# Fitting an antibody to a helix-turn-helix regulator

The surface this antibody covers is a patch of helices and neighbouring loops, where arginines, glutamates and glutamines lie among leucines and phenylalanines. It belongs to a helix-turn-helix transcriptional regulator from Spirosomataceae.

Target sequence: MTQLKLTRREQEVLRLIFKEMTTMQIAEELGIKVSTVETHRRNLFRKAGVRSSIGLVKEALRQGF

Starting antibody Fv: VH: QVQLQQSGPRLVRPSQTLSLTCAISGDSVSSSNYWWNWIRQSPSRGLEWLGYTHLFGRWINDYAVSVKSRITVNPDTSRNQFTLQLNSVTPEDTALYYCARDGLSPYFDYWGQGTLVTVSS VL: QSALTQPASVSGSPGQSITISCTGTSSDIGSGNVVSWYQQHPDKAPKVLLYYVSKRASGVSSRFSGSKSGNTASLTISGLQAEDQADYHCSSYAGSDLLVFGGGTKLTVL

The predicted pose of the binder on its target:
Amino acid sequence: MTQLKLTRREQEVLRLIFKEMTTMQIAEELGIKVSTVETHRRNLFRKAGVRSSIGLVKEALRQGF
Amino acid sequence: QVQLQQSGPRLVRPSQTLSLTCAISGDSVSSSNYWWNWIRQSPSRGLEWLGYTHLFGRWINDYAVSVKSRITVNPDTSRNQFTLQLNSVTPEDTALYYCARDGLSPYFDYWGQGTLVTVSS
Amino acid sequence: QSALTQPASVSGSPGQSITISCTGTSSDIGSGNVVSWYQQHPDKAPKVLLYYVSKRASGVSSRFSGSKSGNTASLTISGLQAEDQADYHCSSYAGSDLLVFGGGTKLTVL
Repeated sequence: MTQLKLTRREQEVLRLIFKEMTTMQIAEELGIKVSTVETHRRNLFRKAGVRSSIGLVKEALRQGF
Repeated sequence: QVQLQQSGPRLVRPSQTLSLTCAISGDSVSSSNYWWNWIRQSPSRGLEWLGYTHLFGRWINDYAVSVKSRITVNPDTSRNQFTLQLNSVTPEDTALYYCARDGLSPYFDYWGQGTLVTVSS
Repeated sequence: QSALTQPASVSGSPGQSITISCTGTSSDIGSGNVVSWYQQHPDKAPKVLLYYVSKRASGVSSRFSGSKSGNTASLTISGLQAEDQADYHCSSYAGSDLLVFGGGTKLTVL
């Protein structure tokens, strides 16, 4: 079972996903492009071994986030 | 109102360890909303970010490449503070050292008062 | 860790506008909109002026504005005043994780 190693940007994106923000809302909040948020989301999904935001939240909570 | 109060020695000999402390009032080092950073400033290099500690599920650290082999930043939750250790210092580590807080709006909103550390024989 | 390049000094007269540049690479300034600007008076810690390229921090005068084009961010100060005489620093992320600062710019108000 692989512990999530989060970059600074992934920490920020994951926190806002916990607040149930959409990709567009996250992009606006962080002042970055939507395509950049999508890249961070894809990296988070890959690292967590999940295919959805719900899966990501469940795995992150299981790991103690 | 948040305050960051620094302490630590102002003179360190070459090859020794530089150790500084940043005490926090008005907030918690355990707040998951904030990153607790060390930054230094010298005339030759300007401002240099050194590293942080951050609680998000667990304590997460990251450090600037230039110092990564020599630096440790640790939280102390019981005293509500965080520390800098920089090993094997040389005169090039002479600088004004600051602690600083940042968050999701990624700028340093509160800074310590600064500690001028001289590394000299 | 990559240096952001700022001019070492700029000057202007009261009432004029000046612009301070901050040039990086496609890996930092060119990769996103996380650019901040700090004002630092002598013997004081830096104080944030702008973040996310152009957003003013609370209490910061609208005389301070920011922009970015390609790999260069710019801070513009309009209606220069004597108290604007200070050092100005830009910052951005280098790559995905690492925060870097520019070398700093000394603004002299003549």

Antibody residues are marked HC (heavy chain) or LC (light chain), and unmarked residues belong to the target. Numbering is sequential along each chain. All structures, and all verdicts on whether binding rises, falls or holds, are computed rather than measured. Each design is built from and compared with the best so far, called the working design.

## The light chain and the first two heavy-chain loops

Q: LC Ser31 in CDR-L1 grazes Thr36, while LC Tyr93 in CDR-L3 rests against Arg8 and Arg9 and hydrogen-bonds to Arg8. What do LC S31P and Y93L do?

A: Predicted binding is much stronger, and this becomes the working design. LC Pro31 brushes Lys33, and LC Leu93 still meets both arginines, without the hydrogen bond. LC Asp97 gains a hydrogen bond to Thr7 and contact with Arg9. The smaller leucine may let the loop settle better, but neither substitution can be credited alone.

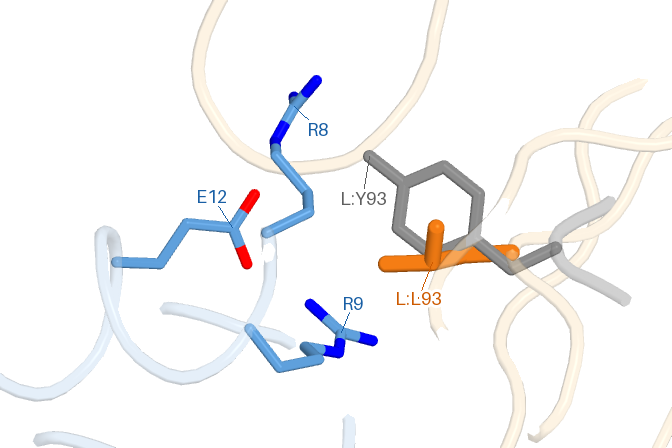
LC Y93L, with the old side chain gray, the new one orange, and target Arg8, Arg9 and Glu12 blue. The close-ups each come from a single predicted structure, whose polar contacts are dashed; the discussion ignores those that don't recur across predictions.

Q: HC Trp35 in CDR-H1 lies against Arg8 and Glu12 and hydrogen-bonds to Gln11. HC Arg58 in CDR-H2 touches Gln3 and Phe65 and bonds to the Gln63 backbone. How do HC W35D and R58Y fare?

A: They score far below the working design, with no reliably placed complex. Trading a broad ring for a small acid near Glu12 is a plausible cause, though either substitution could contribute.

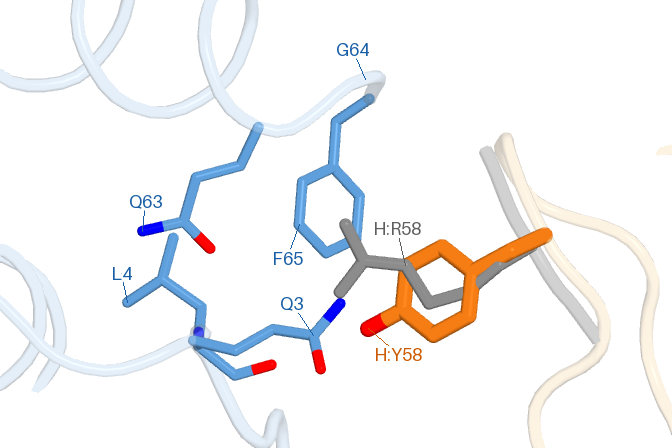
HC R58Y laid onto the earlier design's pose, near target Gln3, Gln63 and Phe65.

Q: HC Ile60 in CDR-H2 leans on Gln11. What follows from HC I60T?

A: The design is less likely to bind, by the model. HC Thr60 hydrogen-bonds to Gln11, but HC Tyr52 loses its own bond to that residue, and LC Asp97 loses its bond to Thr7. The new hydroxyl may be competing for an existing partner.

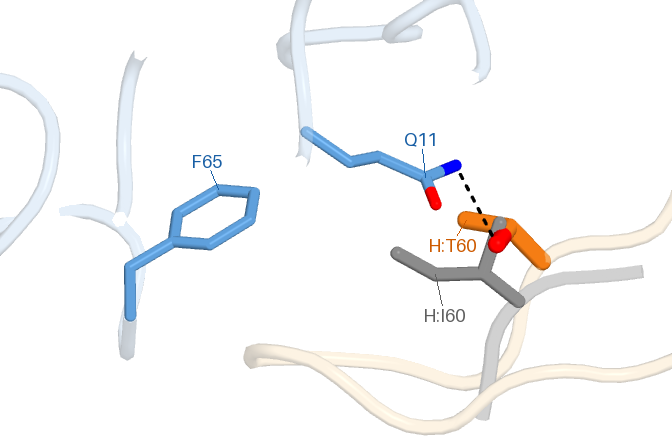
HC I60T beside target Gln11 and Phe65.

Q: What if HC I60T, at that same Gln11 contact, comes with HC S105D, at a CDR-H3 serine that has no steady target contact?

A: Predicted binding is much weaker, and the model cannot settle on a pose. The drop exceeds that of HC I60T alone, suggesting that the aspartate adds a penalty.

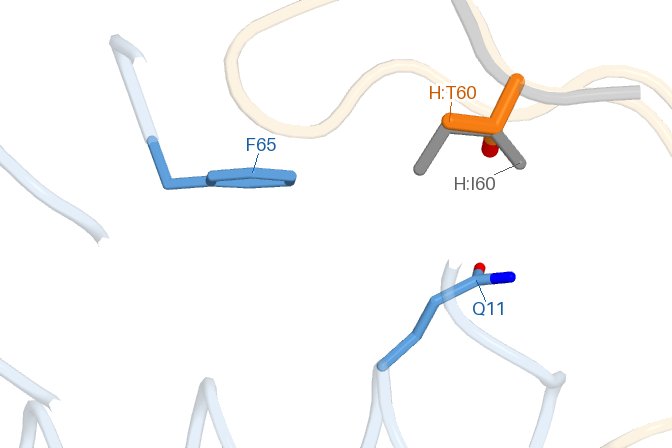
HC I60T laid onto the earlier design's pose, with target Gln11 and Phe65.

## Around target Thr7 and Phe18

Q: LC Asp97 hydrogen-bonds to Thr7 and sits against Thr7 and Arg9. How does LC D97Y compare?

A: It scores far below the working design. The tyrosine touches Thr7, Arg9 and His40 but makes no hydrogen bond. Losing a negative charge beside Arg9, or adding a bulky ring there, may be the cost.

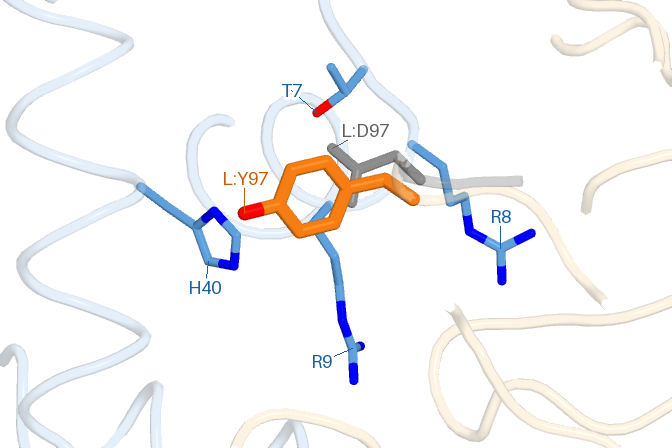
LC D97Y among target Thr7, Arg9 and His40.

Q: HC Phe56 in CDR-H2 nestles among Gln11, Leu14, Arg15, Phe18 and Phe65. What happens with HC F56L?

A: Predicted binding is weaker. Leucine keeps only Gln11 and Arg15, and HC His54 loses a hydrogen bond to Arg15, although HC Asn33 gains one. The aromatic ring probably reaches nonpolar surface that leucine cannot.

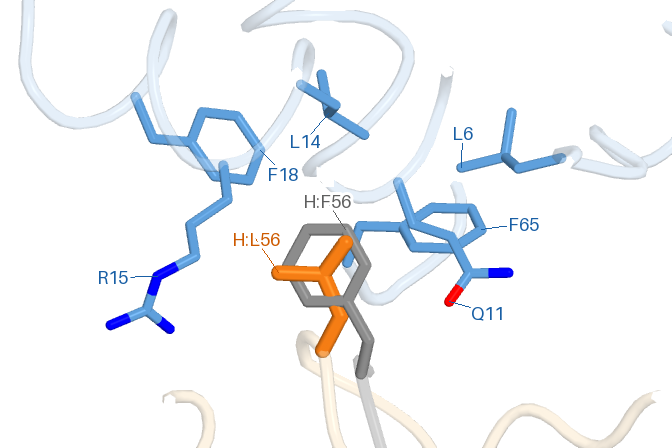
HC F56L with target Gln11, Leu14, Arg15, Phe18 and Phe65.

## Along the target helix from Arg8 to Arg15

Q: HC Trp35 spans Arg8, Gln11 and Glu12, and HC Ile60 also meets Gln11. What comes of HC W35A with I60S?

A: The design is far less likely to bind, by the model, and has no dependable pose. Shrinking both side chains presumably removes much of the packing against this helix.

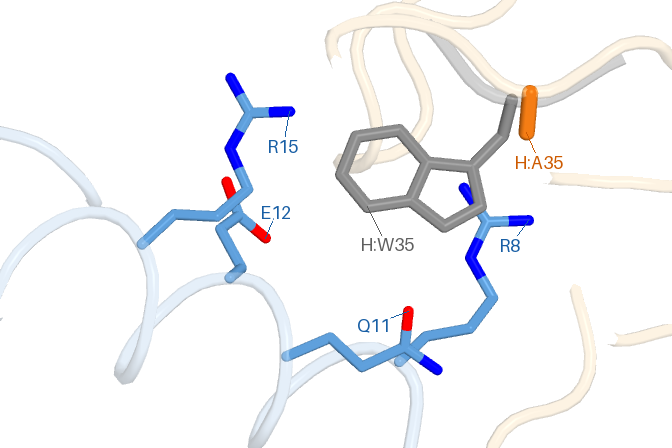
HC W35A facing target Arg8, Gln11, Glu12 and Arg15.

Q: And if HC W35A, at those same contacts, is paired with HC P106R, where the CDR-H3 proline just skims Arg8?

A: Predicted binding is again much weaker, and the placement is uncertain. Every design lacking HC Trp35 fares badly, which points to the ring's importance, although none changes it alone.

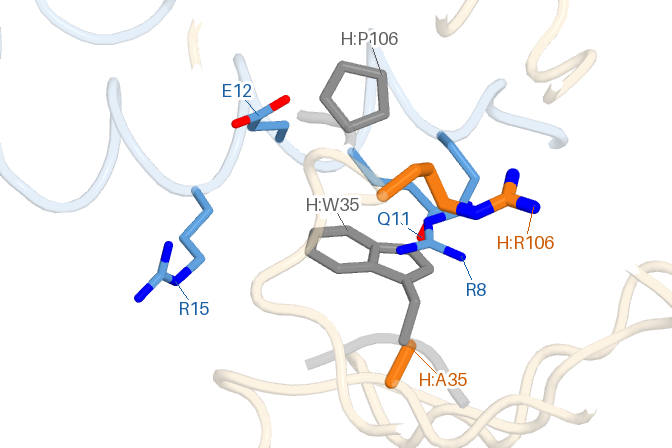
HC W35A and P106R with target Arg8, Gln11, Glu12 and Arg15.

Q: In CDR-H1, the HC Ser32 backbone hydrogen-bonds to Arg15, which HC Asn33 only brushes. What do HC S32G and N33E bring?

A: The pair scores above the working design and is carried forward. HC Gly32 keeps the backbone bond, while HC Glu33 has no steady partner. In CDR-H3, HC Leu104 now touches Leu30, HC Ser105 bonds to the Leu30 backbone, and HC Pro106 rests on Arg8. Contacts at the substituted sites do not explain the gain, which may be indirect.

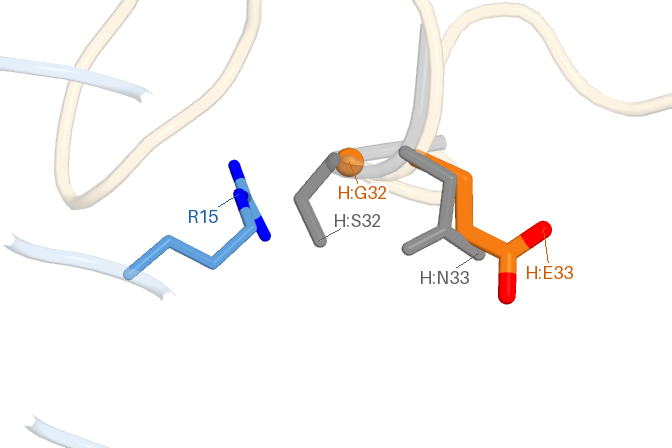
HC S32G and N33E near target Arg15.

Q: With the HC Gly32 backbone bonded to Arg15 and HC Ile60 against Gln11, what is the effect of HC G32S plus I60S?

A: The design is much less likely to bind, by the model. The Arg15 bond survives, and HC Ser60 bonds to Gln11 as HC Tyr52 lets go. This echoes the threonine design and suggests the same competition, though restoring HC Ser32 may also matter.

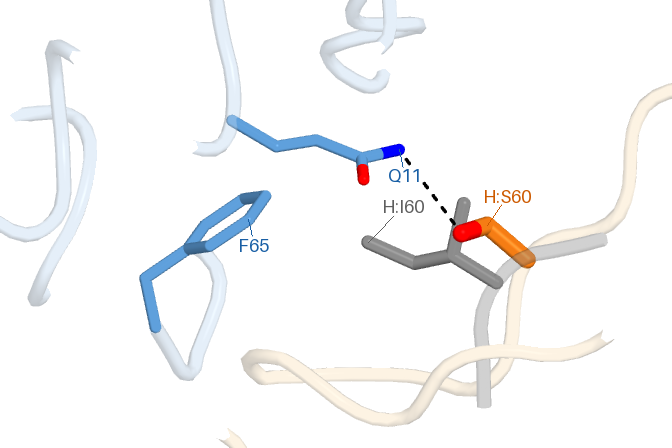
HC I60S beside target Gln11 and Phe65.

Q: What about changing only that isoleucine on Gln11, with HC I60E?

A: Predicted binding is far weaker. Glutamate makes only glancing contact with Leu4, Lys5, Leu6, Gln11 and Phe65, and HC Leu104 loses Glu29 and Leu30. Taken with threonine and serine, this suggests that the position prefers nonpolar packing.

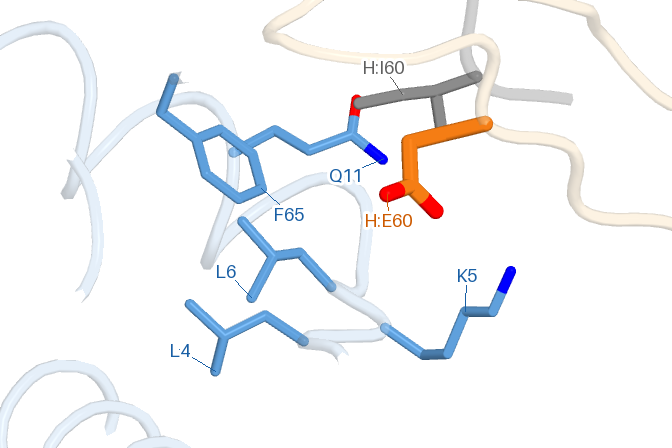
HC I60E with target Leu4, Lys5, Leu6, Gln11 and Phe65.

## CDR-H3 and the surrounding loops

Q: HC Pro106 rests on Arg8. Where does HC P106G land?

A: It is more likely to bind, by the model, and becomes the working design. Glycine only grazes Arg8 and Glu12, while LC Asp97 regains a contact with Arg9. A more flexible backbone may help neighbouring residues fit.

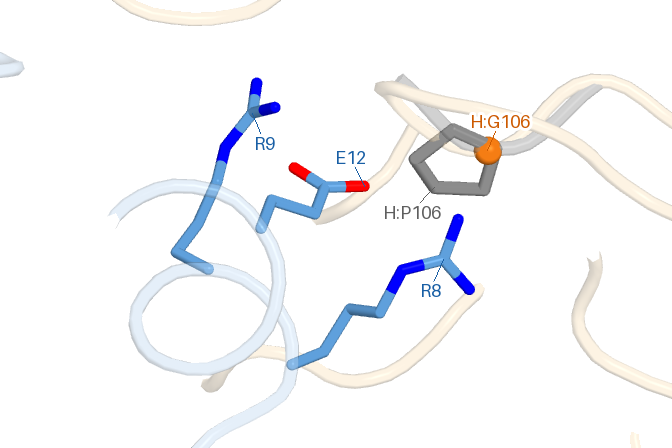
HC P106G near target Arg8, Arg9 and Glu12.

Q: HC His54 in CDR-H2 hydrogen-bonds to Arg15, and the HC Gly103 backbone in CDR-H3 bonds to Arg8. How do HC H54Q and G103D perform?

A: They score far below the working design. Both bonds persist, but contacts disappear between HC Tyr52 and Arg8, HC Phe56 and Leu6, and HC Leu104 and Glu29. The fit may shift as a whole, and either substitution could be responsible.

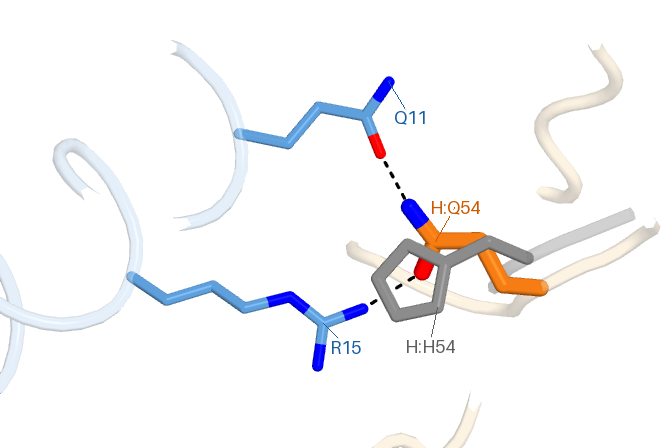
HC H54Q with target Gln11 and Arg15.

Q: HC Tyr52 in CDR-H2 touches Arg8 and hydrogen-bonds to Gln11. HC Ser105 now bonds to Arg9, to the Leu30 backbone and, through its own backbone, to Glu12. What results from HC Y52W and S105D?

A: Predicted binding is much weaker, and no trustworthy pose emerges. Tryptophan may crowd the helix, or aspartate may be repelled by Glu12.

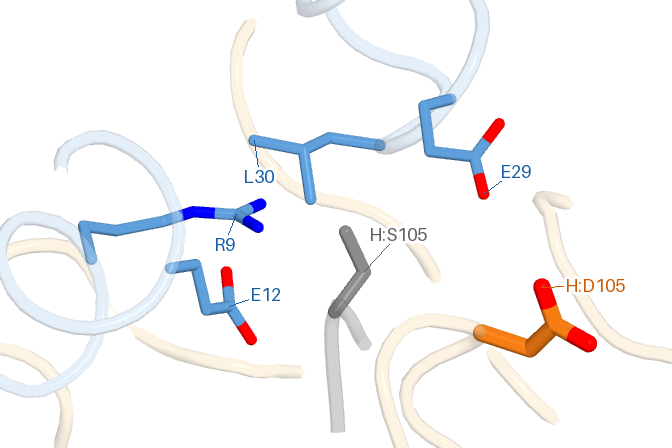
HC S105D laid onto the earlier design's pose, among target Arg9, Glu12, Glu29 and Leu30.

Q: LC Tyr52 in CDR-L2 bonds to the Glu29 backbone and covers Leu30 and Gly31. LC Asp97 bonds to Thr7 and touches Arg9. What do LC Y52A and D97E do?

A: Predicted binding is about level, and the working design stays as it is. LC Ala52 has no steady contact, LC Glu97 touches Thr7 without a hydrogen bond, and HC Ser105 loses its bond to Arg9. These interactions seem dispensable, unless one substitution offsets the other.

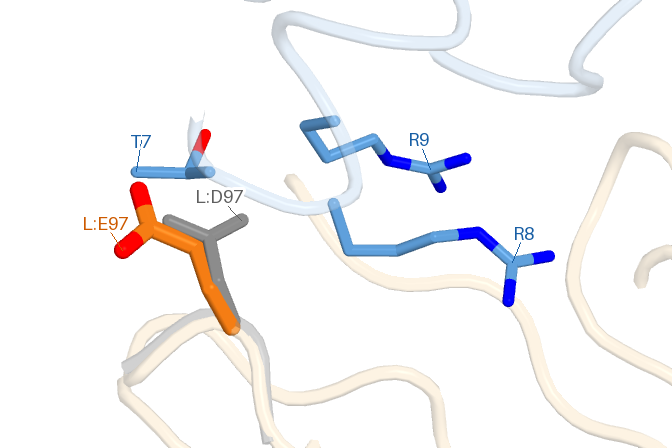
LC D97E beside target Thr7, Arg8 and Arg9.

## The whole interface

The best design carries LC S31P and Y93L with HC S32G, N33E and P106G. Its predicted binding is much stronger than the starting design's, and its interface is confidently modelled.

Final sequence: VH: QVQLQQSGPRLVRPSQTLSLTCAISGDSVSSGEYWWNWIRQSPSRGLEWLGYTHLFGRWINDYAVSVKSRITVNPDTSRNQFTLQLNSVTPEDTALYYCARDGLSGYFDYWGQGTLVTVSS VL: QSALTQPASVSGSPGQSITISCTGTSSDIGPGNVVSWYQQHPDKAPKVLLYYVSKRASGVSSRFSGSKSGNTASLTISGLQAEDQADYHCSSLAGSDLLVFGGGTKLTVL

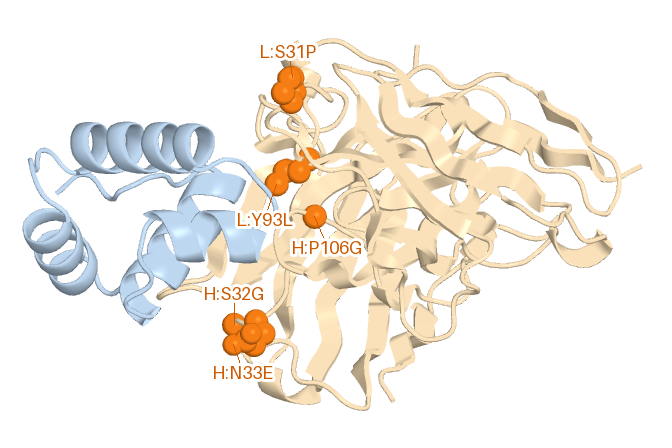
The final complex, with the target pale blue, the antibody pale orange and side chains that differ from the start as orange spheres.

The predictions favor aromatic and nonpolar cover along the target helix from Arg8 to Arg15. Single substitutions support a ring at HC Phe56 and a nonpolar side chain at HC Ile60, while paired ones suggest keeping HC Trp35 and HC Tyr52. The modelled interface also pairs HC His54 with Arg15 and includes an untested salt bridge from HC Asp102 to Arg8.

Around that core, the predictions favor small, uncharged residues at HC Gly103, Ser105 and Gly106, most directly the last. They also favor LC Pro31 together with LC Leu93, HC Gly32 together with HC Glu33, and probably an acid at LC position 97. They count against shrinking the central rings, placing polar side chains at HC position 60, adding aspartate at HC position 105, or putting tyrosine at LC position 97.